Biochemist: The target is a deazaflavin-dependent oxidoreductase of the nitroreductase family, from Actinomycetes, and the binder is a 93-residue minibinder.

Target sequence: MTSEADWREMAARAIEDIRAAPVQPYREGVPARRVVRVDGRRTGRPRPFGINVTRVGGRLYLCSSIRRRDWVRNLLAAGRCTIERDGPDGTDTDYSAVLVEGTEAAEVLATYLPQAGFEDPELPFAVDASIAEIAPHTTTTAVFRLAPR

Starting binder: MMILKFPSNAGPSEGFSGEAIITTKKGTEKTYPVEVLDSVELPHNKYLLQIRIENKSYFVLAEATPIEETEKELVYKAKILDKTEDFEKFLED

Computed backbone of the complex, before any changes:
């Protein structure tokens, strides 16, 4: 695993593994793995990535422990994304995406983080932190509330 | 080992430019303009980047968490994946 071709194939396989799996239905508080596409903020090209989509209080959210992550910046700029196979008969669904903060963001992060398998040592709170411990750090994280378009 | 620096409003994203800092075998740090040709988010908090330095492209694995973030810069720890003869030239003093 030392060649350019090897690394490109590994990146493509990460997406293709999600695409090949049965679509996991959304369940309250249980992350569901999806391929999401967001336009690149400079190029305008759709950029797919694998991510857990989390349902909290009947609403769908995308989360990042790090606000400066590239897909987060693209989503902030675009205000919209597409989730593959999220619609009727396996069609793709377009969503608007709004950054949320405060208690709503903290509640979603408290649900999401224990299940995310975090590897970021710079997270300013434990993955099992309380809502009160998370809430002061919502400016360094990102939670987007999704709504069907 | 390689350090990648980008302006805070850019980051390691397709179409953006920054700097690569490469340490030679004798420990000298040399800085080169770099352009990101492609960026793919991987599991385990990594980016796979295709970058261009001096008209040649390279694949780099970067930690997605910057090791430094200021109002002006994002700084990333990275590792070249393809140690070609072309890349070895950067390691010579």
């Amino acid at each position: 695993m030392t060649s350019e071709a090897d690394w490109r194939e590994m990146a493509a396989r990460a997406i293709e593994d999600i695409r090949a799996a049965p679509v996991q239905p959304y369940r309250e508080g249980v992350p569901a793995r999806r391929v999401v596409r967001v336009d690149g903020r400079r190029t305008g090209r759709p950029r797919p990535f694998g991510i857990n989509v989390t349902r909290v209080g009947g609403r769908l959210y995308l989360c990042s422990s790090i606000r400066r992550r590239d897909w987060v910046r693209n989503l902030l700029a675009a205000g919209r994304c597409t989730i593959e196979r999220d619609g009727p008969d396996g069609t793709d669904t377009d969503y608007s995406a709004v950054l949320v903060e405060g208690t709503e963001a903290a509640e979603v992060l408290a649900t999401y983080l224990p299940q995310a398998g975090f590897e970021d040592p710079e997270l300013p709170f434990a993955v099992d932190a309380s809502i009160a411990e998370i809430a002061p750090h919502t400016t360094t994280t990102a939670v987007f509330r999704l709504a069907p378009r | 080992m390689m350090i990648l620096k980008f302006p805070s409003n850019a980051g390691p994203s397709e179409g953006f430019s920054g700097e690569a800092i490469i340490t030679t075998k004798k420990g000298t740090e040399k800085t080169y303009p770099v352009e990101v040709l492609d960026s793919v988010e991987l599991p385990h908090n990594k980016y796979l980047l295709q970058i261009r330095i001096e008209n040649k492209s390279y694949f780099v694995l970067a930690e997605a968490t910057p090791i430094e973030e200021t109002e002006k810069e994002l700084v990333y720890k990275a590792k070249i994946l393809d140690k070609t003869e072309d890349f070895e030239k950067f390691l010579e003093d």

What is the site like?

Structural biologist: It spans the target's N-terminal helix, around Trp7, and arginine-rich stretches at Arg41 to Arg47 and Arg68 to Arg73. All structures and binding effects here are computed, not measured.

Biochemist: Is the binder's asparagine 45 to leucine variant worth synthesizing for tighter binding?

Structural biologist: Likely yes; predicted binding improves greatly. The starting design has no reliable pose, but this one docks with Leu45, in a loop, against the target's Ile66 and Arg69. A nonpolar side chain probably suits isoleucine and arginine's aliphatic stem. This becomes the parent sequence, which later mutations build on.

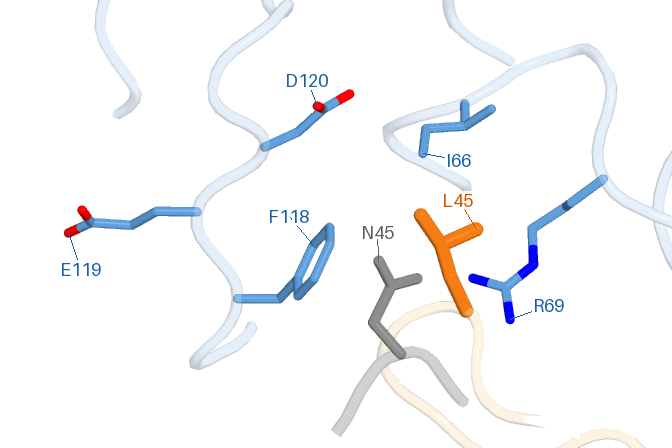
Asparagine 45 to leucine near target Ile66, Arg69 and Phe118, with the old side chain gray, the new one orange and target residues blue. Each close-up shows one of several predicted models, with close polar atoms joined by dashes; the description keeps to bonds found in a majority of the models.

Biochemist: If the parent sequence acquires glutamate 69 to tyrosine, which way does binding move?

Structural biologist: Sharply downward, the prediction says. Glu69, on strand 5, forms a salt bridge with the target's Arg73. Neutral, bulky tyrosine cannot, which may explain why no dependable pose emerges.

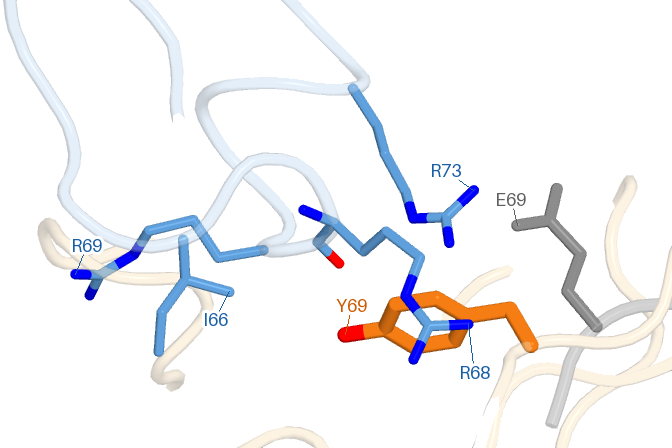
Glutamate 69 to tyrosine, laid onto the parent's pose, near target Arg68 and Arg73.

Biochemist: Suppose I order phenylalanine 59 to aspartate. Better or worse?

Structural biologist: Far worse, as modelled. Phe59, on strand 5, rests against the target's Glu4 and Trp7. Aspartate gains a salt bridge to Arg8 there, but loses Trp7 and brings negative charge close to Glu4. The binder's Leu49 also loses its backbone hydrogen bond to Trp7. One ion pair seems poor compensation for aromatic packing.

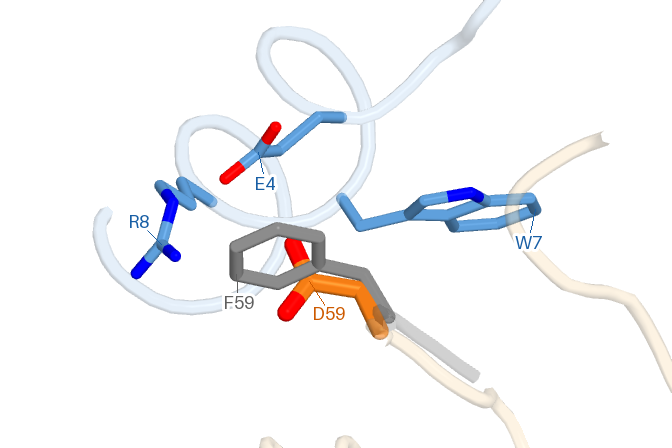
Phenylalanine 59 to aspartate beside target Glu4, Trp7 and Arg8.

Biochemist: Do glutamate 41 to aspartate and leucine 48 to valine together weaken or strengthen binding?

Structural biologist: They are predicted to weaken it greatly, leaving no trustworthy pose. In the parent sequence, Glu41 on strand 3 pairs with the target's Arg69 and hydrogen-bonds to its Trp71 backbone. Leu48, on strand 4, contacts target Trp7, Met10 and Ala11. Both replacements are shorter and may fall out of reach, but their effects cannot be separated.

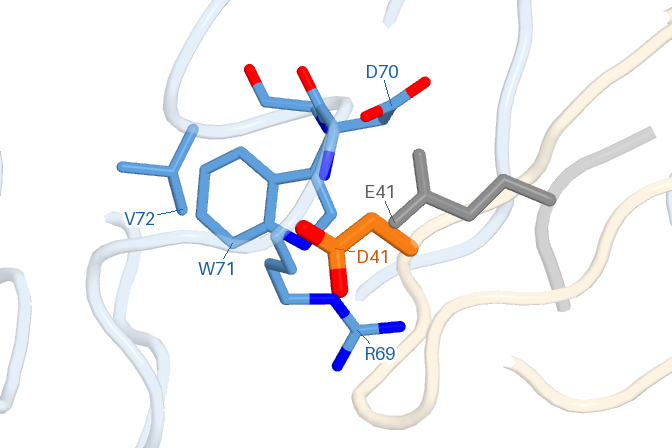
Glutamate 41 to aspartate, laid onto the parent's pose, near target Arg69, Asp70 and Trp71.

Biochemist: With phenylalanine 16 to tyrosine and leucine 74 to isoleucine, does it bind more tightly?

Structural biologist: Yes, by prediction. Loop residue 16 lies against the target's Arg42 either way, while residue 74, on strand 6, goes from packing against target Arg73 to just grazing it. The binder's Asn9 gains a backbone hydrogen bond to target Arg41, and its Glu69 a salt bridge to Arg68, though two other hydrogen bonds disappear. The benefit may be indirect, and neither mutation can claim it alone. Both join the parent sequence.

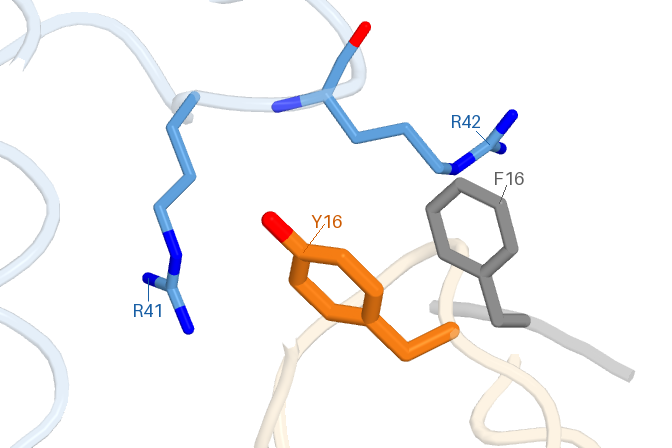
Phenylalanine 16 to tyrosine beside target Arg41 and Arg42.

Biochemist: Is serine 8 to aspartate with leucine 49 to tryptophan worth making?

Structural biologist: No, it is predicted to bind far worse, and the model finds no convincing pose. Ser8, in a loop, and Leu49, on strand 4, make backbone hydrogen bonds to the target's Arg73 and Trp7, respectively. Added charge or bulk might displace those backbones; either mutation could be responsible.

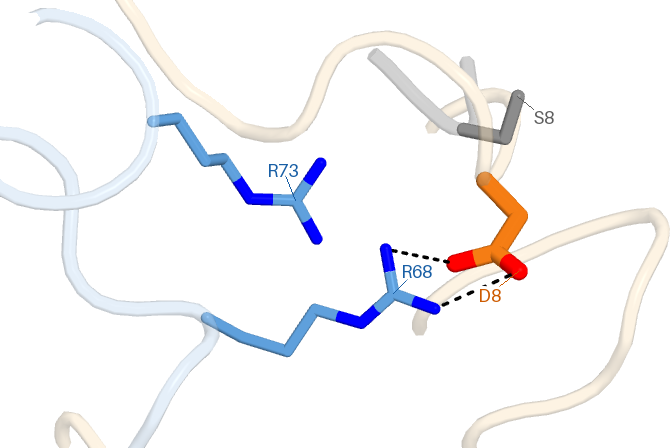
Serine 8 to aspartate near target Arg68 and Arg73.

Biochemist: Where would glutamate 69 to methionine take binding?

Structural biologist: Downward, most likely, in the model. Glu69 now forms salt bridges with both Arg68 and Arg73 of the target, whereas methionine merely leans on Arg68. As with tyrosine, losing the negative charge is a plausible cause.

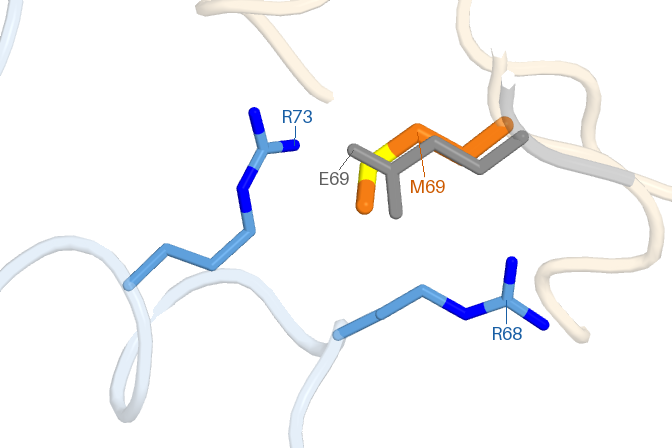
Glutamate 69 to methionine near target Arg68 and Arg73.

Biochemist: Would asparagine 9 to aspartate bind better or worse than the parent sequence?

Structural biologist: Better; computed binding improves. This loop residue keeps its backbone hydrogen bond to the target's Arg41 and adds packing and a salt bridge with Arg42, which the binder's Ala10 now touches too. Aspartate has nearly asparagine's shape, so it presumably adds complementary charge without disturbing the loop. The parent sequence takes on Asp9.

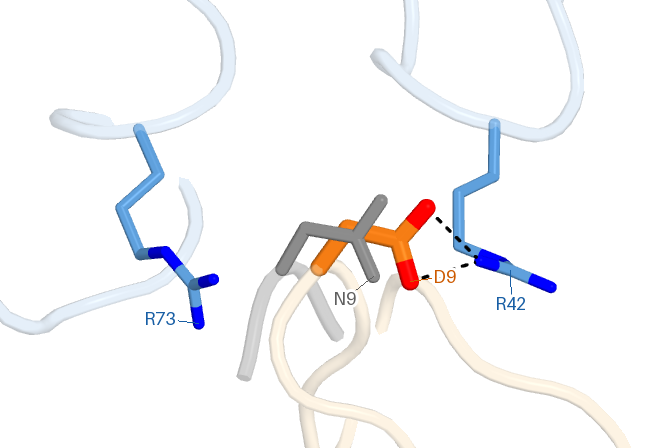
Asparagine 9 to aspartate near target Arg42 and Arg73.

Biochemist: Does aspartate 82 to asparagine plus threonine 84 to histidine strengthen or weaken binding?

Structural biologist: The pair is expected to weaken it. Asp82, on strand 6, packs against the target's Met1 and hydrogen-bonds to its backbone; asparagine bonds to Thr2 instead. Thr84, in a loop, sits against target Ser3, while histidine only brushes Met1 and Thr2. The hold on the target's N-terminus seems looser, though neither mutation is isolated.

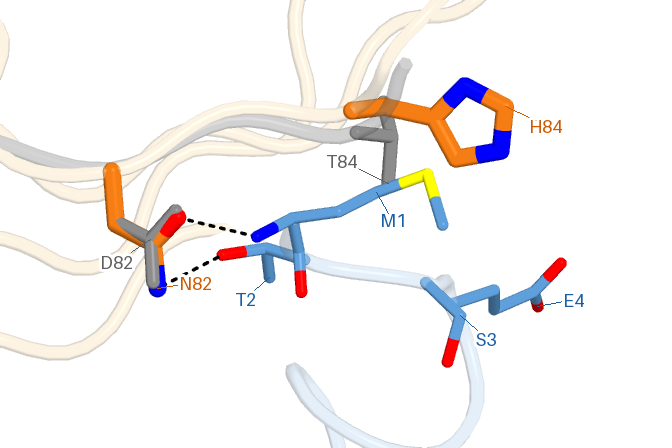
Aspartate 82 to asparagine and threonine 84 to histidine beside target Met1 through Glu4.

Biochemist: Is binding tighter when valine 40 to isoleucine accompanies threonine 84 to histidine?

Structural biologist: No, it is predicted to be much weaker. Residue 40, on strand 3, contacts the target's Ala11 either way. His84 trades target Ser3 for packing and a hydrogen bond with Thr2, and the binder's Val60 loses its backbone hydrogen bond to Trp7. This variant alone cannot apportion the loss.

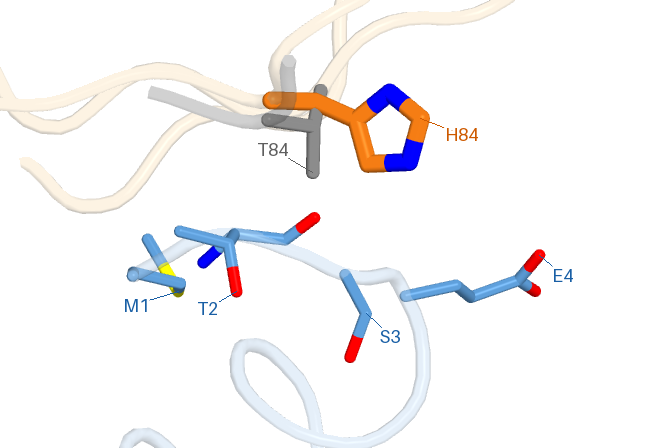
Threonine 84 to histidine near target Thr2 and Ser3.

Biochemist: Is valine 40 to isoleucine worth synthesizing by itself?

Structural biologist: No, it is predicted to bind worse. Ile40 still meets the target's Ala11, but the binder's Glu14 loses a backbone hydrogen bond to target Asp70, and its His44 loses contact with Phe118. The extra carbon may nudge a snug interface apart. The predicted drop is smaller than with the pair, suggesting His84 adds a cost there.

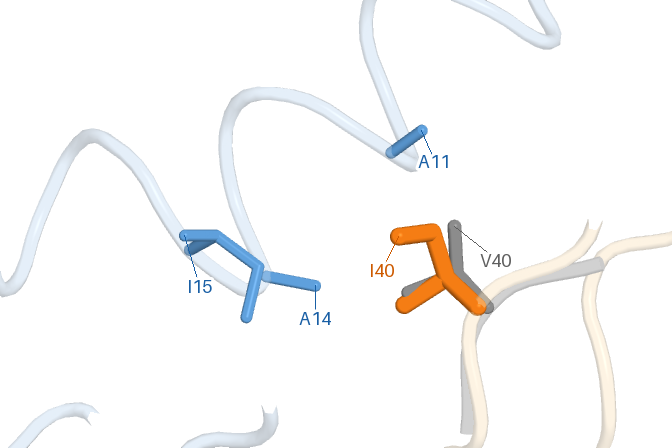
Valine 40 to isoleucine near target Ala11, Ala14 and Ile15.

Biochemist: If the parent sequence acquires glutamate 14 to aspartate, what happens to binding?

Structural biologist: It moves downward in the prediction. From its loop, Glu14 hydrogen-bonds to the target's backbone from Arg41 to Thr43 and forms a salt bridge with Arg47. Aspartate keeps the bonds to Arg42 and Thr43 but loses Arg41, Arg47 and a backbone bond to Asp70. Although the binder's Asp38 picks up Arg47, length appears to matter as well as charge.

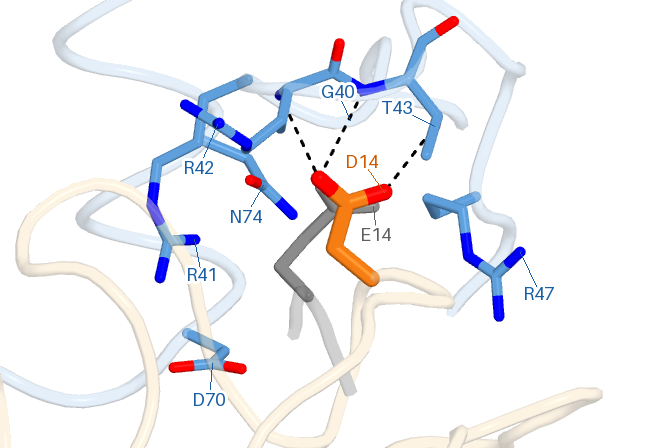
Glutamate 14 to aspartate among target Arg41, Arg42, Thr43 and Arg47.

Biochemist: Should I order alanine 10 to serine with leucine 45 to isoleucine?

Structural biologist: No; predicted binding falls steeply, with no credible pose. Ala10 touches the target's Arg42 and makes backbone hydrogen bonds to Arg41 and Arg73, while Leu45 covers its Ile66 and Arg69. A new hydroxyl or altered branching could upset these loops, but I cannot say which.

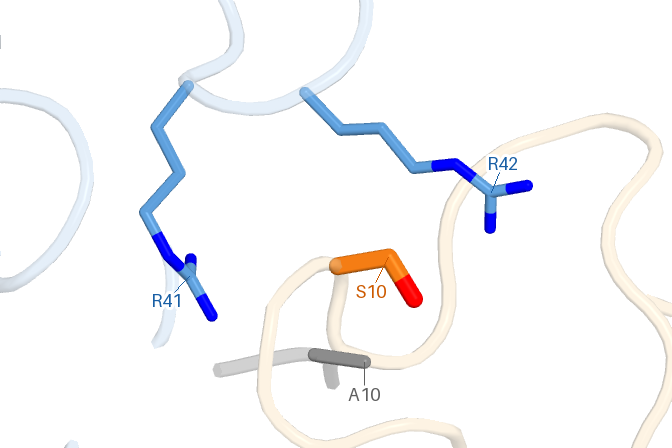
Alanine 10 to serine near target Arg41 and Arg42.

Biochemist: Does glutamate 69 to lysine weaken or strengthen binding?

Structural biologist: It weakens it greatly in the model, and the pose becomes unreliable. In this parent sequence Glu69 only skims the target's Arg68 and Arg73, so lost contacts explain little. Positive charge near two arginines is probably repulsive.

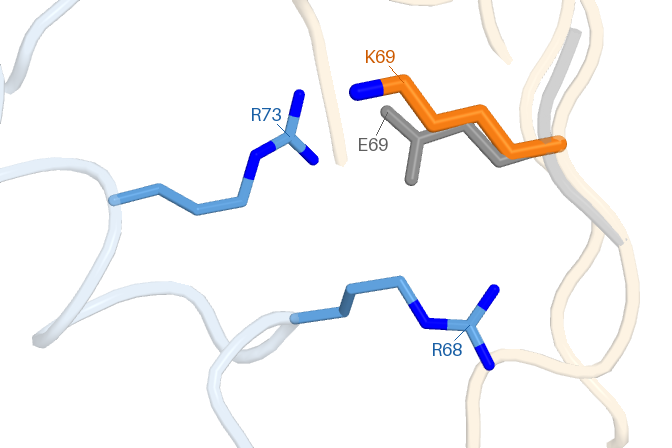
Glutamate 69 to lysine, laid onto the parent's pose, near target Arg68 and Arg73.

Biochemist: Does proline 33 to lysine bind more tightly?

Structural biologist: No, about as tightly, by prediction. Neither residue at this strand 3 position keeps lasting contact with the target. The binder's Thr84 and Glu85 gain contacts with target Thr2, without evident benefit. The parent sequence keeps Pro33.

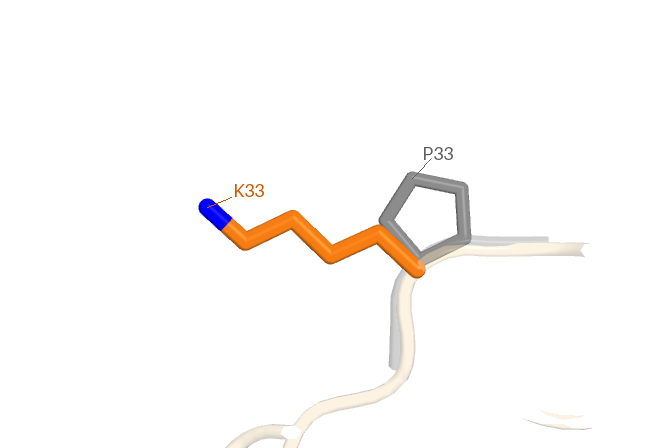
Proline 33 to lysine, with no target residue close enough to draw.

Biochemist: Is leucine 42 to valine with leucine 45 to isoleucine worth synthesizing?

Structural biologist: No, it is expected to bind far worse, and the pose shifts. Leu42, on strand 3, makes a backbone hydrogen bond to the target's Arg69; valine instead meets its Arg33 and Gly50. Ile45 has no stable target contact, and the binder's Asp9 stops packing against Arg42. Both Ile45 variants fare badly, hinting that leucine's shape matters, but each carries another mutation.

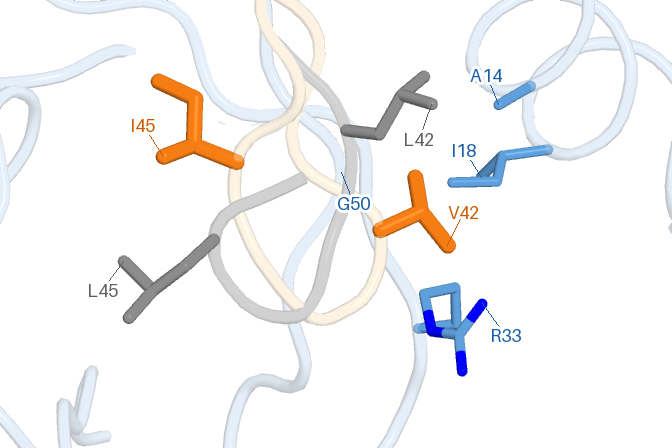
Leucine 42 to valine and leucine 45 to isoleucine near target Arg33 and Gly50, with the old binder laid onto the new pose.

Biochemist: Which design comes out best overall?

Structural biologist: The one carrying Asp9, Tyr16, Leu45 and Ile74. It has a confidently modelled interface and far better predicted binding than the start.

Final binder: MMILKFPSDAGPSEGYSGEAIITTKKGTEKTYPVEVLDSVELPHLKYLLQIRIENKSYFVLAEATPIEETEKEIVYKAKILDKTEDFEKFLED

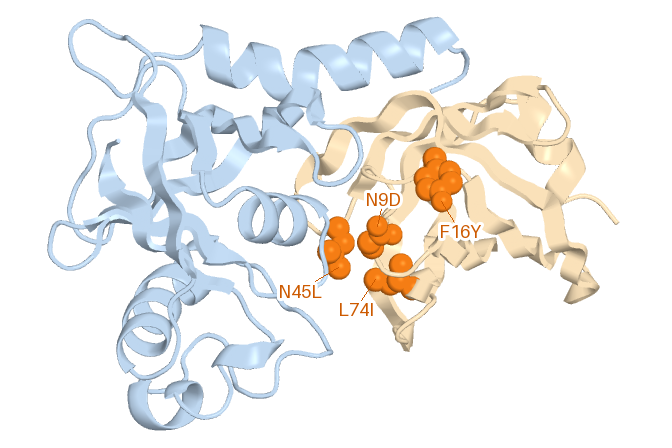
The whole final complex, with the target pale blue, the binder pale orange and side chains that differ from the start as orange spheres.

Biochemist: So what does this target want from a binder?

Structural biologist: The predictions favor acidic side chains facing its arginines: Asp9 for target Arg42, the longer Glu14 for Arg47 and the nearby backbone, and glutamate at binder position 69, near Arg68 and Arg73. They also favor nonpolar packing, with Leu45 on target Ile66 and Arg69, Phe59 on Trp7, and compact Val40 on Ala11.

Evidence from paired mutations is less certain, but supports keeping the binder's Glu41, Leu48, Asp82 and Thr84, along with the backbone-bonding Ser8, Ala10, Leu42 and Leu49. In the models, the things to avoid are removing or reversing the charge at binder position 69, putting an acid at 59 beside the target's Glu4, shortening Glu14 and enlarging Val40.